# Mutating a minibinder against an IrrE N-terminal-like domain

Target, an IrrE N-terminal-like domain-containing protein from an unclassified *Spirosoma*: MSRINKNSLLSFEFRQRCEAIAVNERHRLGLQSFDPLPAHTLAIDYNATLLTPTELPNAELKLAHWLESQSTWFAVIICQQPLTILYNPACSAARHQSNMMHEFGHVLLKHPMNELNTDTGVVIKNATHEREAAYLGACLQLPKRALEWAIQQGMCKEDICKHYTASEQMVQYRSRILRINLQ

Starting binder, 70 residues: MKISELTFIAIALRALIRSIKSPEIKAKYKELNKIAENFKDFSPEEREEYKEKALEVLELMIEEIEKRKK

Structure prediction before any mutation:
């Protein structure tokens, strides 16, 4: 009956686990706990195939180009084995980093996802899993250790955004939730 | 690797559904997914019917997204 139970999907224990995962992925890849982790580096390690709509085989090019001109979608896993992620190349680098890390949140938490039926595209959304993936994705992009290190280095908000390929909104969100004062 | 036209439509639907706000379009998408549960058993005619329905939902999604730009 605690306030933690009202927010049970993001318990303190879960949030600690996400921080540990973000550090472990860095260490696994030969990085320091505070280093930026480019989503592309993680994708290579997982042998993920990253495709834009126009790169899909036999894409209907008119629709593919239309999709690449939209700001309304960002990334989606279209196959789990082999891991294949469709992404929108039109989004900013910071947005792309966040969206890719969201998808890796699902992968790392082993959220069950229906494999894309190549003919039907069946999708099952789980609100709990989306919330969890969003939190882990934010940790992967900007773990507590990274923000602490950046502050120790005298980085302002803008420096942190550039160093970690993160939006101002993401840096502000992480600092707020971690209770770390920027600047 | 070669993908069918239906597969491309399905991928587009999956990419766009997160951005759709219309309850009616969301309901049509859910209906489409329910129909697809038996896709492996479809005749060629049933596959064409499904493709047409999928394309109709995709066109509605595109229309909503284009409308919101104004």
């Amino acid at each position: 009956m605690s306030r933690i139970n009202k927010n049970s999907l993001l318990s303190f224990e879960f949030r600690q686990r996400c921080e540990a995962i973000a550090v472990n992925e860095r260490h696994r890849l030969g990085l320091q706990s505070f280093d930026p982790l480019p989503a592309h580096t993680l994708a290579i390690d997982y042998n993920a195939t990253l495709l834009t709509p126009t790169e899909l085989p036999n894409a209907e090019l008119k629709l593919a180009h239309w999709l690449e001109s939209q700001s309304t979608w960002f990334a989606v896993i279209i196959c789990q084995q082999p891991l294949t992620i469709l992404y929108n190349p039109a989004c900013s680098a910071a947005r792309h980093q966040s969206n890719m890390m969201h998808e890796f949140g699902h992968v790392l938490l082993k959220h069950p996802m229906n494999e894309l039926n190549t003919d039907t595209g069946v999708v099952i959304k789980n609100a709990t899993h989306e919330r969890e993936a969003a939190y882990l994705g934010a940790c992967l992009q900007l773990p507590k250790r990274a923000l602490e290190w950046a502050i120790q280095q005298g980085m302002c908000k803008e420096d942190i955004c550039k160093h970690y390929t993160a939006s101002e909104q993401m840096v502000q969100y992480r600092s707020r939730i971690l209770r770390i004062n920027l600047q | 690797m070669k993908i069918s036209e239906l597969t491309f439509i399905a991928i587009a639907l999956r990419a766009l559904i997160r951005s759709i706000k219309s309850p009616e379009i969301k309901a049509k998408y859910k209906e489409l997914n329910k129909i697809a549960e038996n896709f492996k058993d479809f005749s060629p005619e049933e596959r064409e019917e499904y493709k047409e329905k999928a394309l109709e939902v995709l066109e509605l999604m595109i229309e909503e997204i284009e409308k919101r730009k104004k």

The site on the target combined a helical stretch bearing Leu63, Trp66 and Leu67, strand residues including Val76 and Ile78, and loops around Leu56 to Glu60, Trp73, and Leu116 to Lys125. The binder laid its first helix across this largely hydrophobic surface. Its N-terminus lay near the target's Pro57, its second helix near Thr120, and its third helix against Trp66.

All structures, and all verdicts on whether a mutation strengthened, weakened or maintained binding, came from computation rather than experiment. Each round was made on, and compared with, the best design so far, called the template.

## Round 1: E66K

E66K was predicted to destabilize the complex. In the binder's third helix, Glu66 had rested against the target's Trp66 and formed a hydrogen bond with it. Lysine cannot accept a hydrogen bond from an indole NH, which may explain the loss, but the variant could not be placed reliably on the target, so its contacts were unknown. Glu66 stayed.

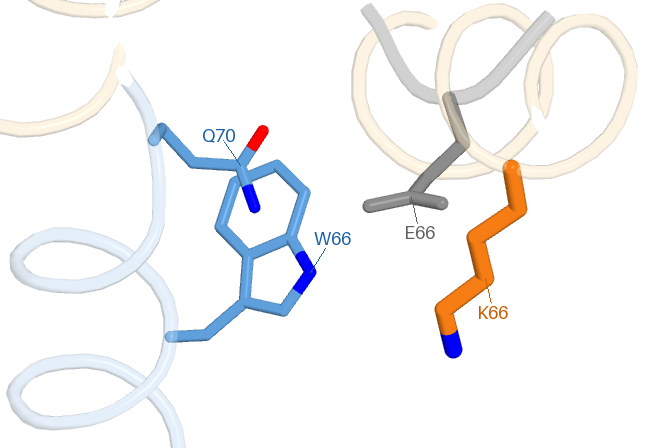
E66K near the target's Trp66 and Gln70, with the old side chain in gray, the new one in orange and target residues in blue. Dashes in these pictures mark polar contacts in a single prediction; the text counts only contacts that most of the models share.

## Round 2: I62L

The I62L variant was a poorer predicted binder. One turn earlier in the same helix, the binder's Ile62 had also touched the target's Trp66. Leucine is similarly hydrophobic but branches farther from the backbone, so it may have fitted the ring less well. That remained a guess, since the binding geometry was again uncertain. The template was unchanged.

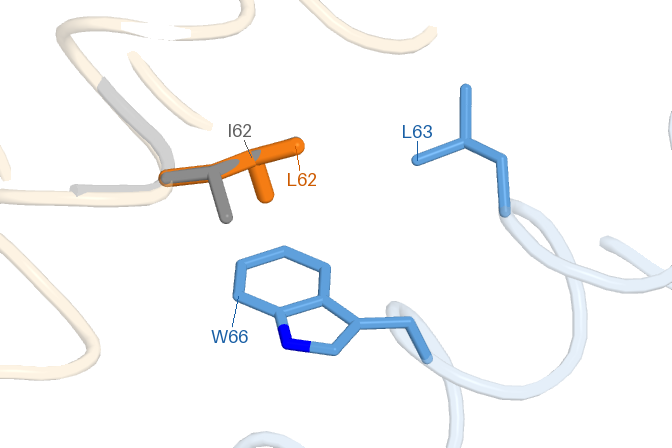
I62L, with the variant superimposed on the earlier design's pose, beside the target's Leu63 and Trp66.

## Round 3: A15L

A15L was expected to enhance affinity. Ala15, in the binder's first helix, had reached only the target's Trp73, whereas leucine also met Leu67 and Val76. The larger side chain probably filled a hydrophobic hollow that a methyl group had left partly empty. Nearby contacts shifted too, with the binder's Met1 gaining the target's Cys79 and its Ile3 moving from Pro57 to Leu56. This variant became the template.

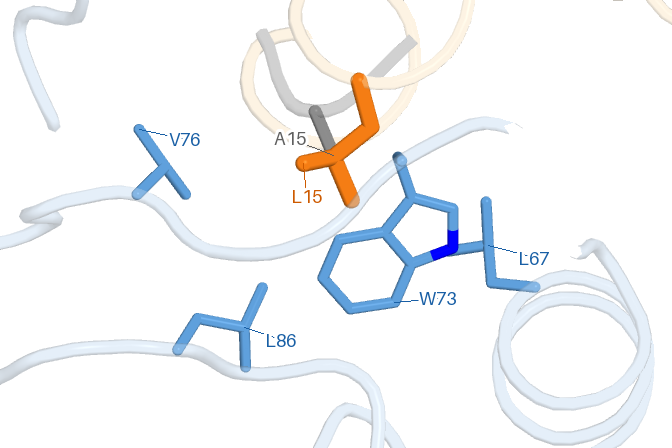
A15L among the target's Leu67, Trp73, Val76 and Leu86.

## Round 4: M1F/T7Q

Together, M1F/T7Q were predicted to boost binding greatly. At the binder's N-terminus, methionine had touched the target's Cys79, and phenylalanine extended this to Leu56 and Ile78. In the first helix, Gln7 kept the hydrogen bond that threonine had made to the backbone of the target's Thr118, though with less close packing. The binder's Leu58 also came against the target's Leu63. Extra hydrophobic burial was a plausible contributor, but the gain could not be assigned to either mutation alone. Both were carried forward.

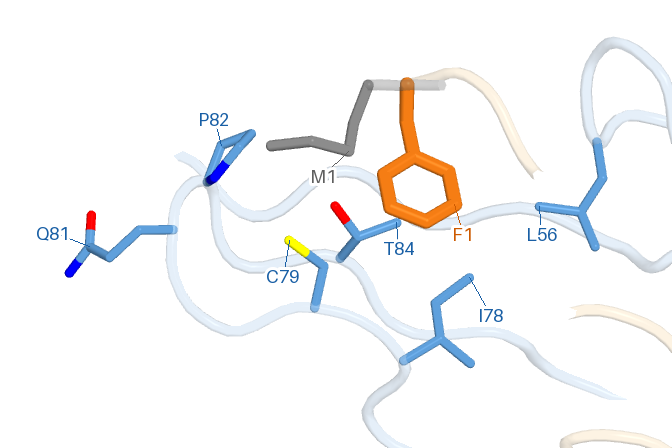
M1F, one of the paired mutations, with the target's Leu56, Ile78, Cys79, Gln81, Pro82 and Thr84.

## Round 5: L58I

L58I was expected to reduce affinity. Both side chains, in the binder's third helix, contacted the target's Leu63. The differences lay elsewhere: the binder's Phe8 lost the target's Leu67 and its Leu15 lost Val76, although its Ile3 gained a backbone hydrogen bond to Asn58. The β-branched residue may have nudged the first helix out of its seat. Leu58 was retained.

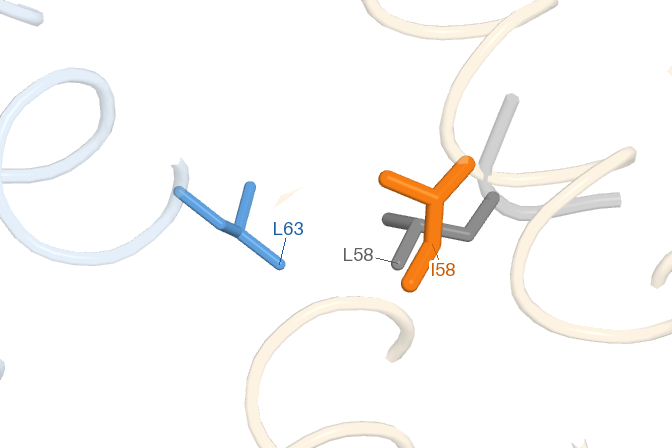
L58I next to the target's Leu63.

## Round 6: F1I

F1I left predicted binding essentially unchanged. Isoleucine at the binder's N-terminus gave up phenylalanine's contacts with the target's Leu56, Ile78 and Cys79 and settled against Thr84. A mobile chain end can perhaps find alternative resting places, and the ring was evidently not essential to the prediction. The template kept Phe1.

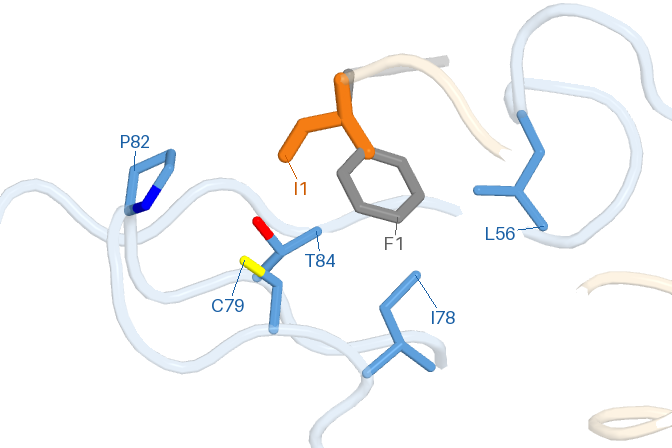
F1I near the target's Leu56, Ile78, Cys79, Pro82 and Thr84.

## Round 7: R14Y

R14Y was predicted to stabilize the complex. In the template, Arg14 of the binder's first helix had lain against the target's Val76 and Val123, and tyrosine kept the same partners. A neutral ring may suit these valines better than a flexible, charged side chain, especially with the target's Lys125 nearby. The binder's Ile3 also gained a main-chain hydrogen bond with the target's Pro57. Tyr14 entered the template.

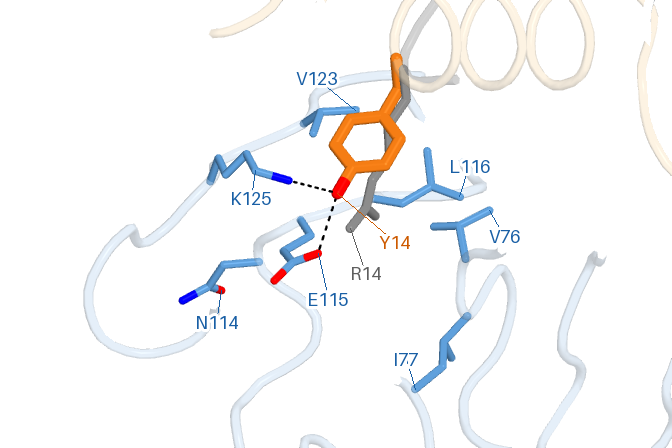
R14Y with the target's Val76, Ile77, Asn114, Glu115, Leu116, Val123 and Lys125.

## Round 8: F8W

With F8W, expected affinity stayed about the same. The binder's Phe8, in the first helix, had been nestled among the target's Leu56, Ala59, Glu60, Leu63, Ala64 and Leu67. Tryptophan kept all of these, reached Pro53 and formed a hydrogen bond to the Glu60 backbone. Those additions may have been offset elsewhere, as the binder's Leu58 parted from the target's Leu63 and its Gln7 sat less snugly against Thr118. Phe8 remained.

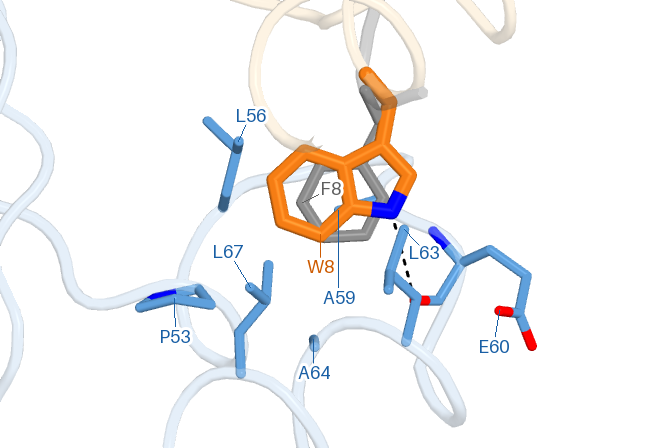
F8W surrounded by the target's Pro53, Leu56, Ala59, Glu60, Leu63, Ala64 and Leu67.

## Round 9: F8L

F8L made a far poorer predicted binder. Of phenylalanine's partners on the target, leucine held only Ala59 and Leu63. The binder's Ile3 also lost its hydrogen bond to the target's Pro57 and its contact with Ala59. Hydrophobicity alone appeared insufficient: the pocket seemed to need the reach and flat face of a large ring. The mutation was discarded.

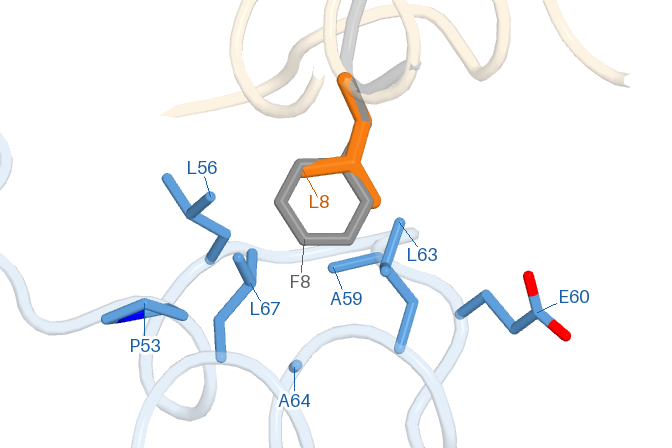
F8L in the pocket formed by the target's Pro53, Leu56, Ala59, Glu60, Leu63, Ala64 and Leu67.

## Round 10: L15M

L15M was predicted to diminish binding sharply. In this template the binder's Leu15 touched the target's Trp73 and Val76, and methionine added Leu67 and Leu86, so the local contacts did not explain the result. Elsewhere, the binder's Ile3 lost its hold on the target's Pro57 and Ala59, and its Phe8 lost Glu60. Perhaps the longer, more flexible chain overshot a space that leucine filled well, unsettling the helix. Leu15 was kept.

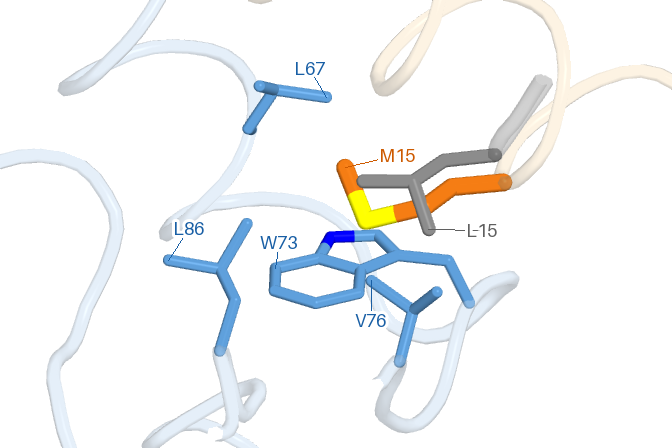
L15M with the target's Leu67, Trp73, Val76 and Leu86.

## Round 11: I3A

A large reduction in affinity was expected from I3A. Ile3, in the binder's N-terminal loop, had leaned on the target's Leu56 and Ala59 while its backbone formed hydrogen bonds with Pro57 and Asn58. Alanine preserved only the bond to Asn58, and the binder's Leu58 lost the target's Leu63 as well. The side chain probably both buried surface and held the two backbones in register. The template did not change.

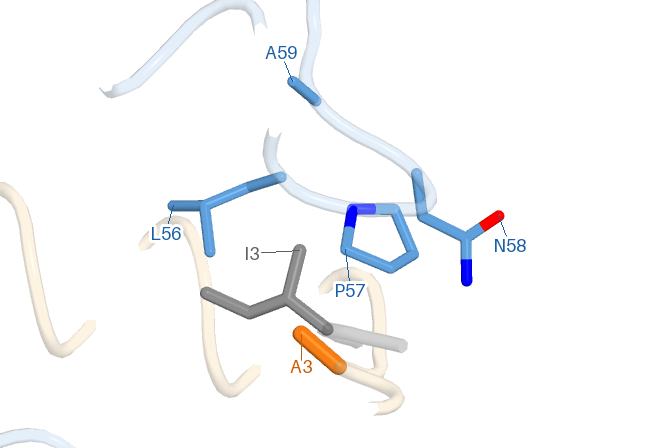
I3A beside the target's Leu56, Pro57, Asn58 and Ala59.

## Round 12: Q7S

Q7S was about neutral for predicted binding. Like glutamine, serine at this position in the binder's first helix touched the target's Thr118 and formed a hydrogen bond to its backbone. Side-chain length seemed to matter little when that bond was preserved. Gln7 stayed in the template.

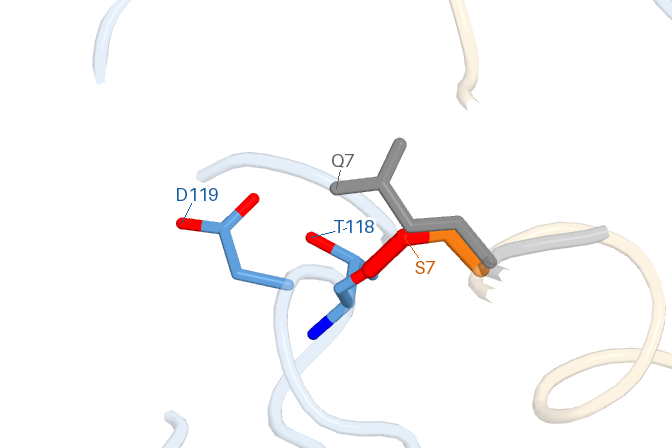
Q7S near the target's Thr118 and Asp119.

## Round 13: I3V

The I3V variant was a comparable predicted binder. Valine kept the binder's contacts with the target's Leu56 and Ala59, preserved the backbone hydrogen bonds to Pro57 and Asn58, and also brushed Asn58. Set against alanine, this suggested that a β-branched hydrophobic residue was enough, with isoleucine's extra carbon dispensable. With no clear gain, Ile3 was retained.

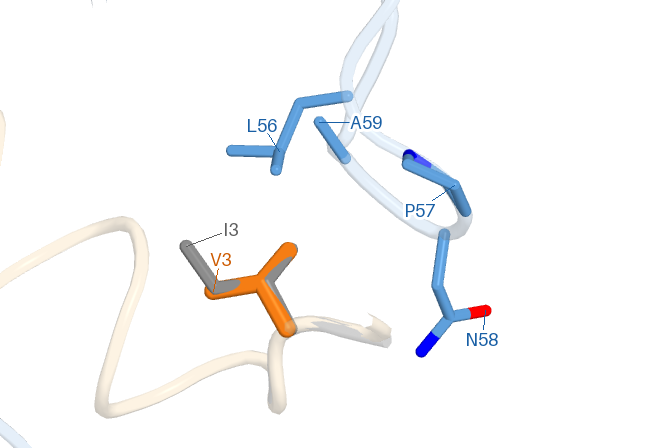
I3V against the target's loop of Leu56, Pro57, Asn58 and Ala59.

## Round 14: F8H

F8H was predicted to destabilize the complex. The binder's histidine kept the target's Leu56 but abandoned phenylalanine's other partners, turning toward Asn58 and forming hydrogen bonds to the Pro57 and Asn58 backbones. The binder's Ile3 lost its own bond to Pro57. A smaller, polar ring seemed ill suited to the hydrophobic pocket, though its new bonds may explain why it fared less badly than leucine. Phe8 again stayed.

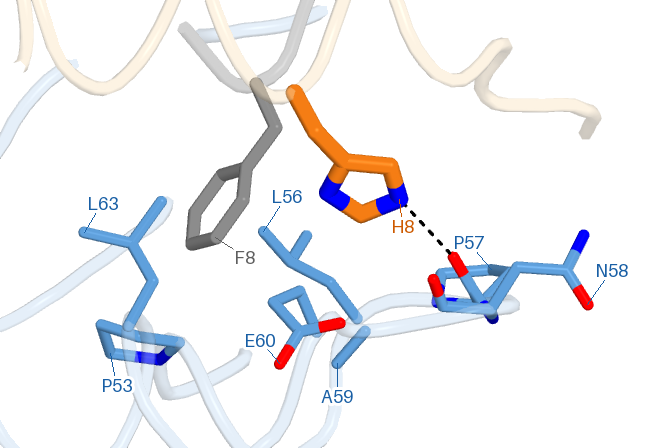
F8H with the target's Pro53, Leu56, Pro57, Asn58, Ala59, Glu60 and Leu63.

## Round 15: F39M

Predicted binding changed little with F39M. Phe39, in the binder's second helix, had rested against the target's Asp119 and Thr120, and methionine kept only Thr120. This polar loop apparently had little preference between the two hydrophobic side chains. The template kept Phe39.

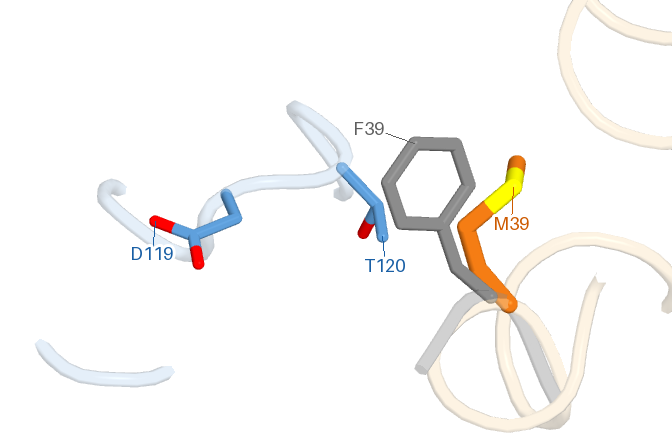
F39M beside the target's Asp119 and Thr120.

## The resulting design

The best design was the template from round 7, carrying M1F/T7Q/R14Y/A15L. It was a far better predicted binder than the start, and its interface was modelled with confidence.

Its sequence: FKISELQFIAIALYLLIRSIKSPEIKAKYKELNKIAENFKDFSPEEREEYKEKALEVLELMIEEIEKRKK

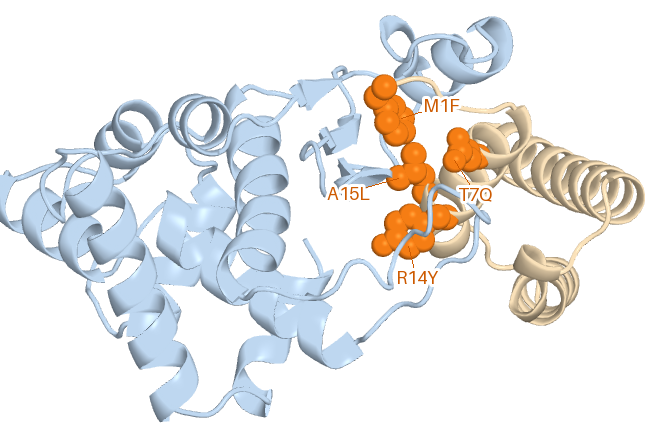
The whole final complex, with the target in pale blue, the binder in pale orange and side chains that differ from the start as orange spheres.

## What this target wants

The predictions favored a first helix with closely fitted hydrophobic side chains. Binder position 8 needed a large aromatic, phenylalanine or tryptophan, in the pocket lined by the target's Leu56, Leu63 and Leu67. Position 15 did best with leucine against the target's Trp73 and Val76, and position 14 preferred tyrosine to arginine over Val76 and Val123. Position 3 needed isoleucine or valine, supporting backbone hydrogen bonds to the target's Pro57 and Asn58.

In the binder's third helix, the predictions favored keeping Leu58 against the target's Leu63, and Ile62 and Glu66 against its Trp66, though the structural reasons for the latter pair were uncertain. There was more freedom at binder position 1 (phenylalanine or isoleucine), position 7 (glutamine or serine, bonded to the target's Thr118 backbone) and position 39 (phenylalanine or methionine).

The binder substitutions to avoid, by these predictions, were above all alanine at 3, leucine at 8 and methionine at 15, followed by histidine at 8, isoleucine at 58, leucine at 62 and lysine at 66. Shape appeared to count for more than simply touching additional target residues.